# An antibody Fv against redox-active disulfide protein 2

The target was redox-active disulfide protein 2 from Bacillota. Its binding site comprised an acidic helix face and the loop and strand that follow it.

Target sequence: MNIKILGSGCKKCTTLMENTEIALEDLDKTANVEKVTDFKEIAKYGVMITPALIIDEKVVSYGKVLKPKEILNIIQSINE

Starting antibody Fv: VH: QITLKESGPTLVKPTQTLTLTCTVSGFLFEIYRFHWIRQPPGKALEWLGVILEDGGTDYNAAFMSRLTITKDNSKNQVVLTMNNMDPVDTATYYCARTLVHHPTRLYWGQGTLVTVSS VL: DIQMTQSPSSLSASVGDRVTITCKASQDIDDSLAWYQQKPGKAPKLLIYDASSRLTGVPDRFSGSGYGTDFTFTISSLQPEDIATYFCQQSYSLPFTFGQGTKLEIK

Predicted structure:
Amino acid sequence: MNIKILGSGCKKCTTLMENTEIALEDLDKTANVEKVTDFKEIAKYGVMITPALIIDEKVVSYGKVLKPKEILNIIQSINE
Amino acid sequence: QITLKESGPTLVKPTQTLTLTCTVSGFLFEIYRFHWIRQPPGKALEWLGVILEDGGTDYNAAFMSRLTITKDNSKNQVVLTMNNMDPVDTATYYCARTLVHHPTRLYWGQGTLVTVSS
Amino acid sequence: DIQMTQSPSSLSASVGDRVTITCKASQDIDDSLAWYQQKPGKAPKLLIYDASSRLTGVPDRFSGSGYGTDFTFTISSLQPEDIATYFCQQSYSLPFTFGQGTKLEIK
């Protein structure tokens, strides 16, 4: 599973990264987690507002900071 | 699987330098802080020090003259170096990780027993 | 350094009993307290973080409460697998400090 957090290193981006790590910890799961800060690369995903959460190349959220439980539930639904 | 694995010698002679390596996998290494914590047999846990996200360090005053914590981001490794070992330093040594905004949520390695004797 | 004073040092109880363990901090630590279970030869297992938040996967019988200096850990109905040493840890300031532990045995 590949996870990308898109954003320029803002506080919301840091919080989304931490919440993603907490969700993975609670699931006892590993993923390739990557921070994407390059505006050109971010633009390829078509999101207008950061932070954005990308799981296996699908945009699952943008312009908001998901809570750990929300991310946990999204990851579980994908693996079903 | 999220893992933190402590490795190094299990027997060290007095006055020697201990080097322990925490090898980690399954998480985004760069956003975590890494702690070294030890437990002498039958005694309470003792916090030794931490290496921060940016490479800054903070050490317990009781050990700071003998203690160095470093990391290698390319190898996902955190290294404890402790000089001038003594039999009272016999303990199980743990690495653990935290996130800066969640300091009560430590995630621990399994630990490694280090015996210091002649 | 912040001293953590835990009581009792040991406790014997029957299956189904309510068990209560306390920790007192030498200064105000807000809710920056964790509770651990440790079995012989094993790493500490985090049960409760931020004084009262149960880690995912930890059974409902484990709970924590408190704020400031006085903290309580409770097992509502003791089970055979709960034989362990339990201890608190403050994360308010460095160095992190730990309670001496409570050895819990089942009659």

Binder residues are marked HC (heavy chain) or LC (light chain), and unmarked residues belong to the target. Numbering is sequential along each chain. All structures and binding effects were model predictions, and experiments might show otherwise.

## The heavy-chain loops along the helix

At the start, HC R97 formed a salt bridge with E25, and HC R105 with E25 and D26. HC L99 and HC H102 rested on I22, while HC H101 and HC Y32 hydrogen-bonded to E18 and E21, respectively.

Once HC G26→I and HC Y107→T were introduced together, the Fv became a far weaker predicted binder. HC G26, in CDR-H1, had grazed K29, T30 and A31, and HC Y107, in CDR-H3, had lain against E25. The mutant could not be placed reliably on the target, and either substitution could have been responsible.

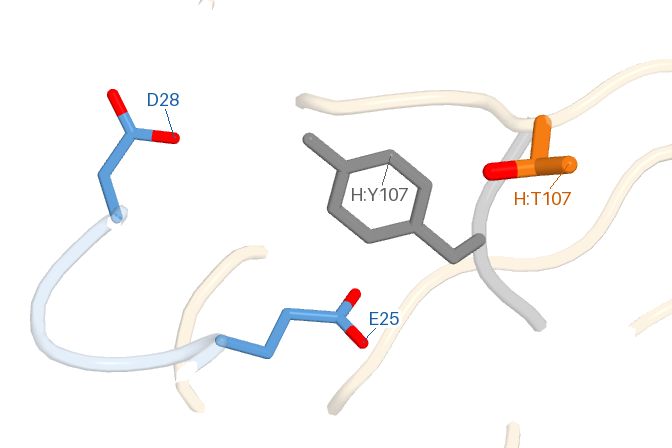
HC Y107→T near E25 and D28, with the old side chain gray, the new one orange and target residues blue. Dashes in these pictures mark polar contacts in a single prediction; the text counts only contacts that most of the models share.

The bottom line on HC I31→N was poorer predicted binding. This CDR-H1 isoleucine had packed against M17, whereas asparagine found no lasting partner. The pose shifted: HC L28 traded E21 and V33 for M17, HC I2 left E25, and the CDR-H3 backbone gained hydrogen bonds to E18. The gains apparently did not cover the losses.

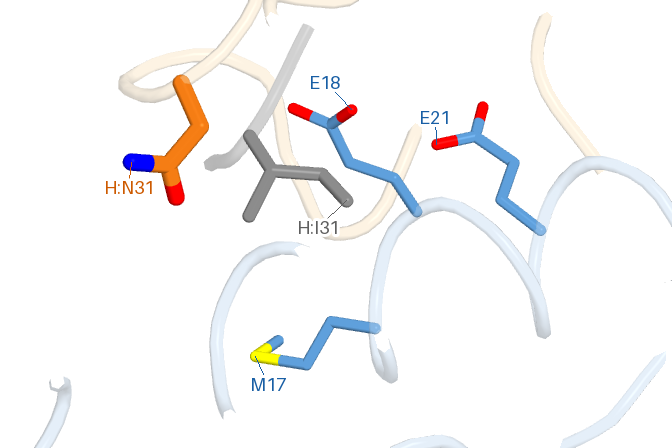
HC I31→N with M17, E18 and E21.

In the model, HC L99→Q rendered the Fv far less sticky toward the target. The CDR-H3 leucine had nestled against E18 and I22, and with glutamine no dependable pose emerged. A polar amide probably suited the hydrophobic I22 poorly.

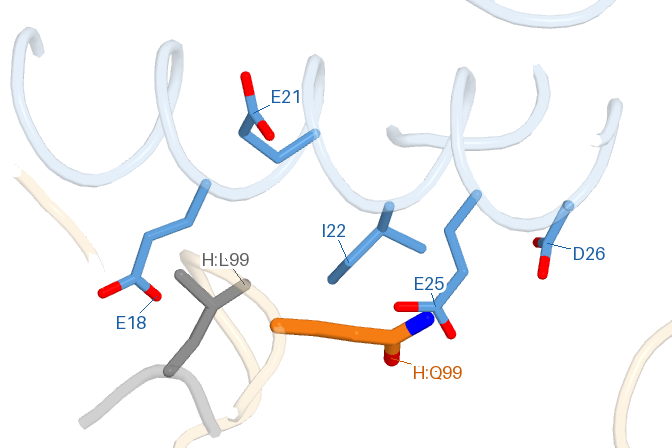
HC L99→Q overlaid on the earlier pose, with E18, E21, I22, E25 and D26.

Together, HC I31→N and HC V100→P probably improved binding, and by a large computed margin. This time asparagine kept the M17 packing and hydrogen-bonded to E21 and the V33 backbone, linking helix and strand. HC L99 gained contact with E21, and HC H101 and HC H102 added contacts with E18, although HC L28 lost E21 and V33, and HC E30 lost its salt bridge to K35.

Proline, like valine before it, only brushed E18. Since asparagine alone had hurt, proline made the difference in that background, perhaps by stiffening CDR-H3, but it was never tested alone. Both substitutions were carried forward in the best design so far.

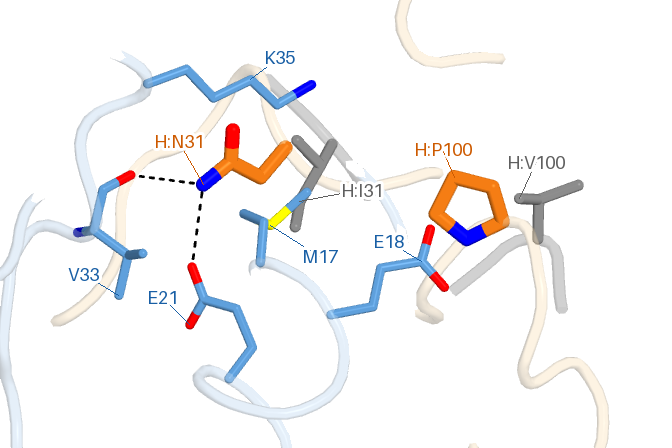
HC I31→N and HC V100→P with M17, E18, E21, V33 and K35.

## Around E18 and E21

Against the best design so far, HC H101→K was predicted to leave a far poorer binder. Histidine had packed against E18 and hydrogen-bonded to it through both side chain and backbone. Lysine kept the packing and backbone bond, but its side chain bonded to T15 instead. A positive charge apparently could not replace a well-placed bond to E18.

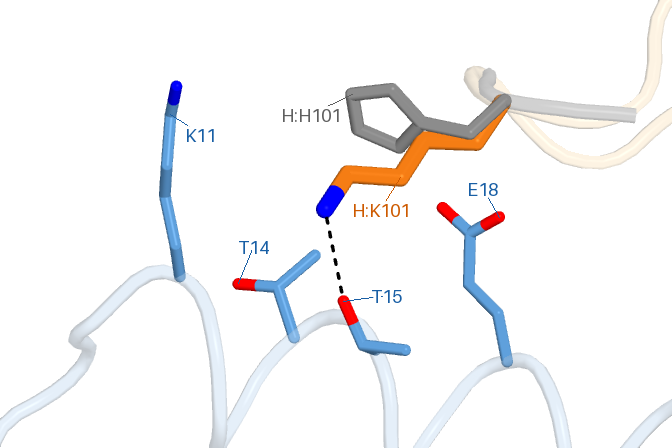
HC H101→K with K11, T14, T15 and E18.

Once HC L99→P was introduced, predicted binding became much weaker. Leucine had covered E18, E21 and I22, and the mutant had no trustworthy placement. Proline has less reach and restricts the backbone, either of which could have spoiled that fit.

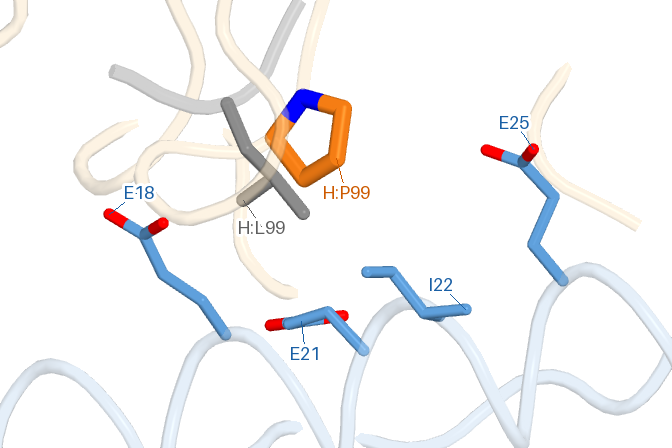
HC L99→P overlaid on the earlier pose, with E18, E21, I22 and E25.

For HC Y32→N, the verdict was far poorer modelled binding. The CDR-H1 tyrosine had both packed against E21 and hydrogen-bonded to it. No reliable complex emerged with asparagine, which can donate hydrogen bonds but was probably too short to do the same job.

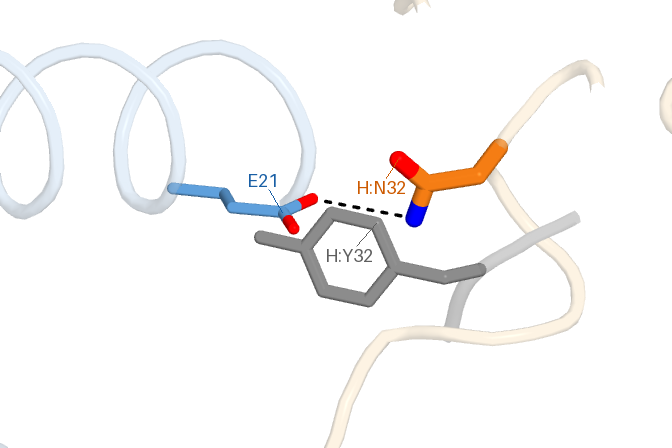
HC Y32→N with E21.

The pair HC L99→N and HC Y107→M made the modelled Fv much less sticky. It replaced both the leucine over E18, E21 and I22 and the ring against E25, leaving the pose uncertain. The two effects could not be separated, although earlier mutants suggested that losing leucine might suffice.

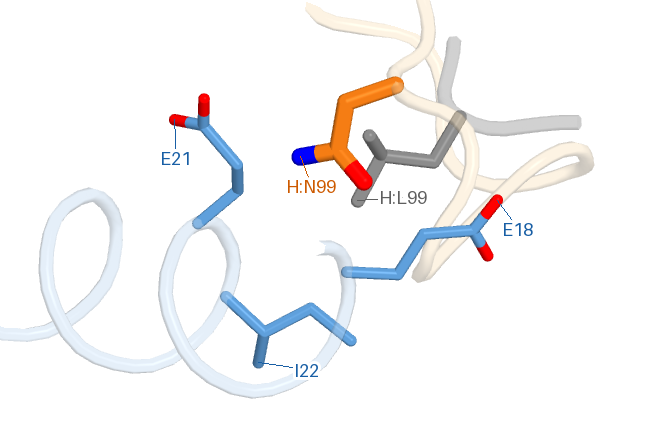
HC L99→N overlaid on the earlier pose, with E18, E21 and I22.

## The target's loop and the I22 patch

HC G26→S probably impaired binding, with a large predicted loss. Glycine had only skimmed T30 and A31, yet the serine mutant found no convincing pose. Such light contacts did not explain the loss. CDR-H1 may have needed glycine's backbone freedom, or lacked room for a side chain.

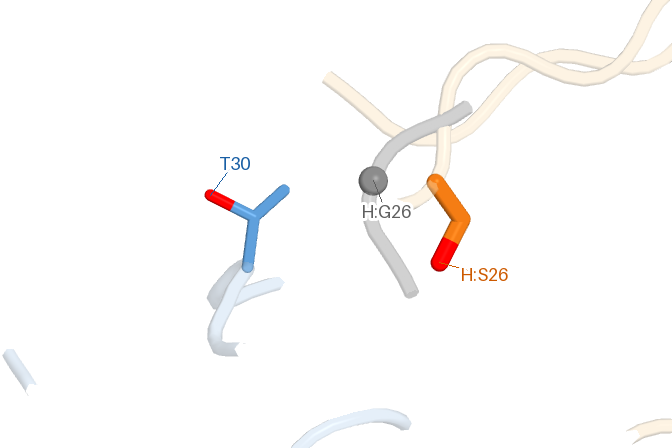
HC G26→S overlaid on the earlier pose, with T30.

Compared with the best design so far, HC H102→L was predicted to give a much poorer binder. This CDR-H3 histidine had lain against E18 and I22, and with leucine the binding arrangement was unresolved. Hydrophobicity alone seemed insufficient at this partly charged patch.

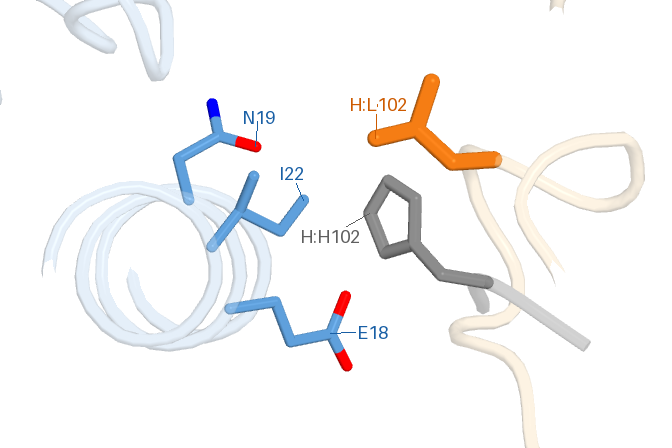
HC H102→L with E18, N19 and I22.

With HC H102→F in place, the Fv again became a far weaker binder in the model. Phenylalanine offered E18 and I22 a flat ring, as histidine had, but gave no credible pose. Its larger size or lack of polar nitrogens may have mattered.

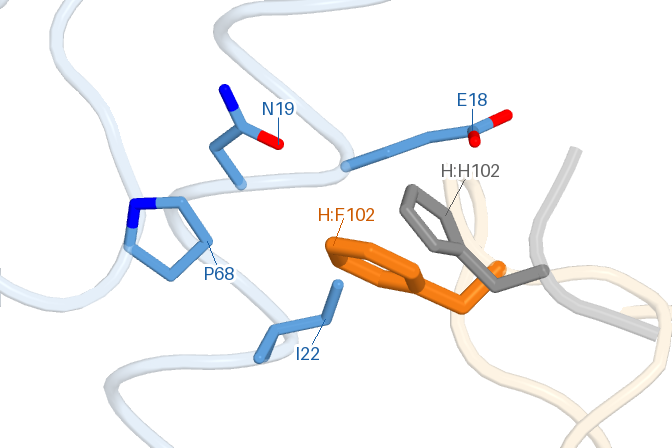
HC H102→F overlaid on the earlier pose, with E18, N19, I22 and P68.

The bottom line on HC H102→N was much poorer predicted binding. Asparagine still touched I22 but exchanged packing against E18 for a hydrogen bond, and HC N31 lost M17. Taken together, these replacements suggested that the position needed histidine's combination of ring shape and polarity.

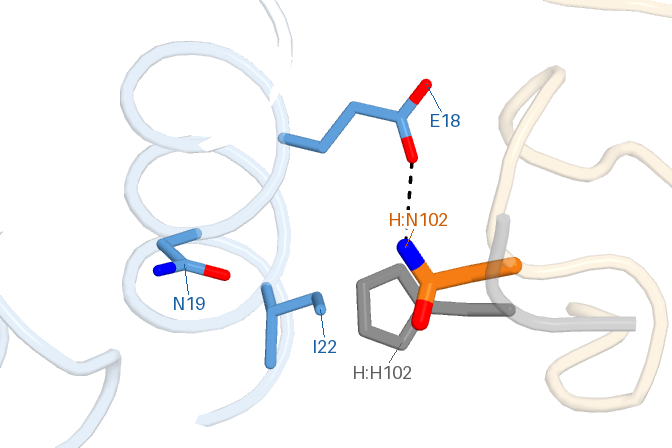
HC H102→N with E18, N19 and I22.

In the prediction, HC G26→M rendered the Fv far less sticky. A long side chain replaced the glycine beside T30 and A31, and the complex could not be modelled with confidence. As with serine, crowding or backbone strain was a plausible cause.

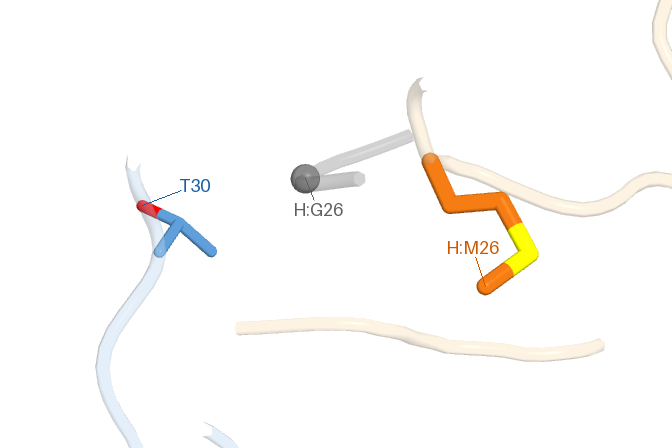
HC G26→M with T30.

## CDR-L2 and the heavy-chain loops

LC S52→T probably made no difference to binding, according to the model. Neither residue held a contact with the target from this CDR-L2 position, so the extra methyl group presumably had little to act on. The substitution was not kept.

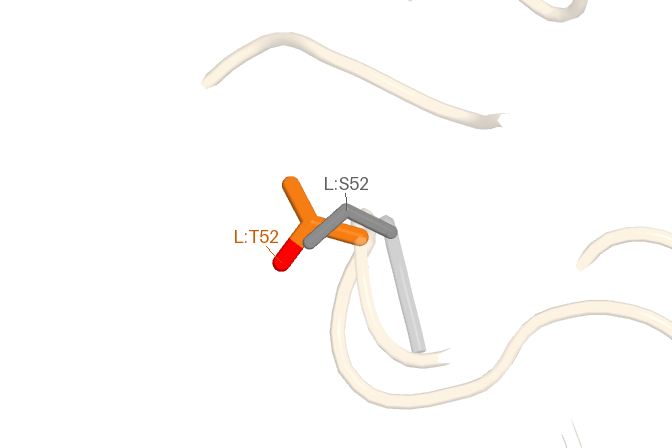
LC S52→T, with no target residue close enough to draw.

Against the best design so far, HC H101→Y was predicted to leave a far poorer binder. Tyrosine retained the packing and backbone bond at E18 and also reached K11 and T14. Like lysine, however, it lost the side-chain hydrogen bond to E18, which broader contact apparently could not offset.

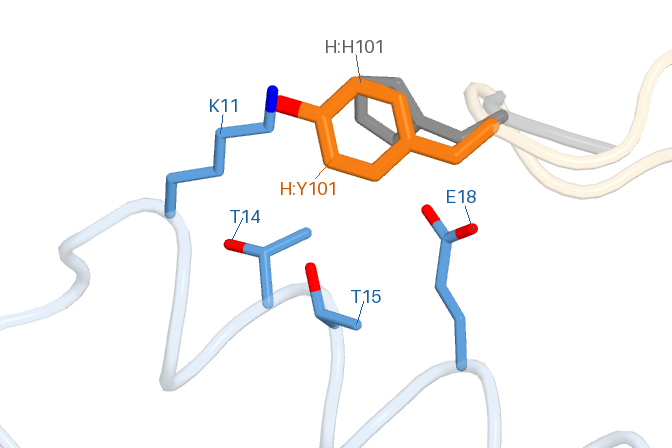
HC H101→Y with K11, T14, T15 and E18.

Once HC L106→M was introduced, the Fv became a tighter predicted binder. Neither leucine nor methionine steadily touched the target, so direct contacts did not explain the gain. Methionine may have supported CDR-H3 from within the antibody. This mutant became the best design so far.

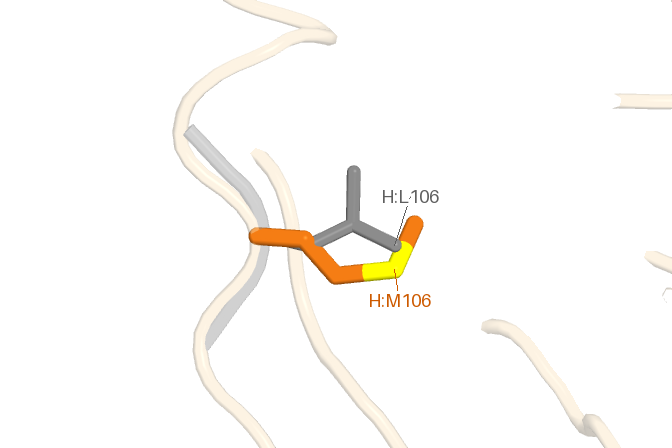
HC L106→M, with no target residue close enough to draw.

For HC L99→R, the upshot was far poorer computed binding. Arginine kept the packing against E18 and I22 and formed salt bridges with E21 and E25, but the pose shifted. HC H101 gained K11 and T15, and HC H102 bonded to N19. Meanwhile, CDR-H1 lost contacts present in the best design so far: the backbone bond from HC G26 to A31, and the packing of HC L28 against N32 and HC N31 against M17. Local charge pairing seemed to come at the expense of the wider fit.

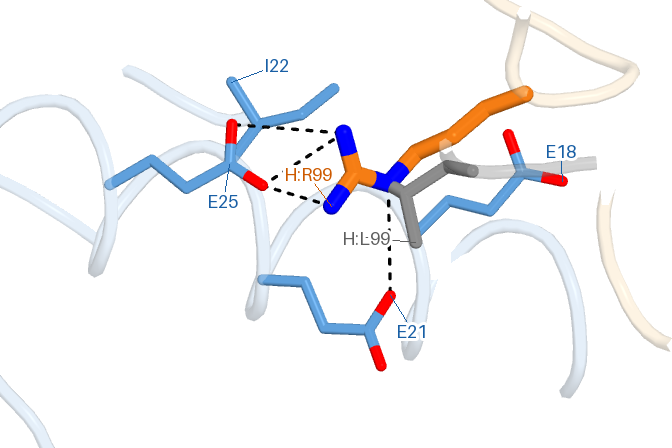
HC L99→R with E18, E21, I22 and E25.

Combining HC L28→Q with HC H101→W made the modelled Fv much less sticky. Leucine had packed against N32 and bonded to it through its backbone, while histidine had held E18. No reliable pose remained. Losing histidine fitted the earlier setbacks at that position, but neither substitution was tested alone.

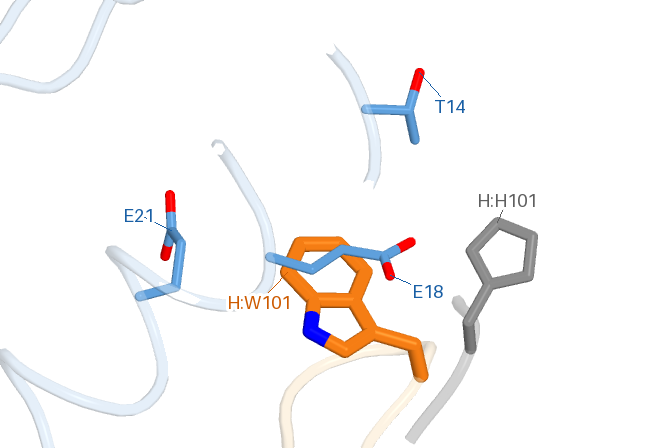
HC H101→W with T14, E18 and E21.

## The whole interface

The best design overall carried HC I31→N, HC V100→P and HC L106→M, and was predicted to bind far better than the start.

Final sequence: VH: QITLKESGPTLVKPTQTLTLTCTVSGFLFENYRFHWIRQPPGKALEWLGVILEDGGTDYNAAFMSRLTITKDNSKNQVVLTMNNMDPVDTATYYCARTLPHHPTRMYWGQGTLVTVSS VL: DIQMTQSPSSLSASVGDRVTITCKASQDIDDSLAWYQQKPGKAPKLLIYDASSRLTGVPDRFSGSGYGTDFTFTISSLQPEDIATYFCQQSYSLPFTFGQGTKLEIK

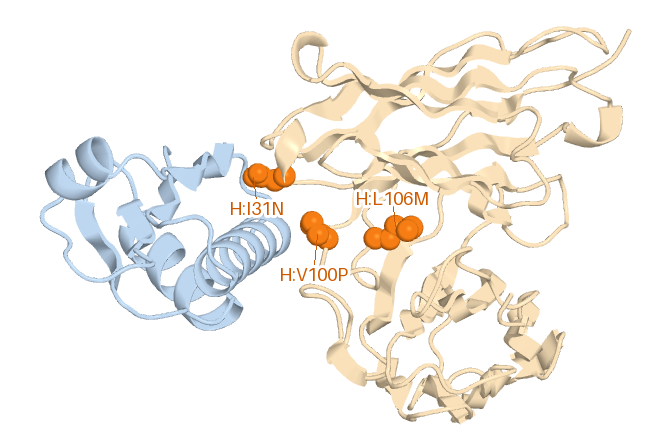
The final complex, with the target pale blue, the binder pale orange and side chains that differ from the start as orange spheres.

The predictions favored a close fit along the acidic helix: hydrophobic HC L99 across E18, E21 and I22, the small polar rings of HC H101 and HC H102 at E18, and the long hydrogen-bonding HC Y32 at E21. HC R97 and HC R105 supplied salt bridges around E25 and D26, supported by packing from HC Y107 and LC T56, although no mutant isolated their contributions.

Toward the loop and strand, the predictions favored glycine at HC position 26 and the amide of HC N31, provided HC P100 accompanied it. Away from direct contact, they preferred methionine at HC position 106. The changes to avoid were adding a side chain at HC G26, shortening HC Y32, and replacing HC L99 or either CDR-H3 histidine, even when the replacement offered complementary charge or a larger contact surface.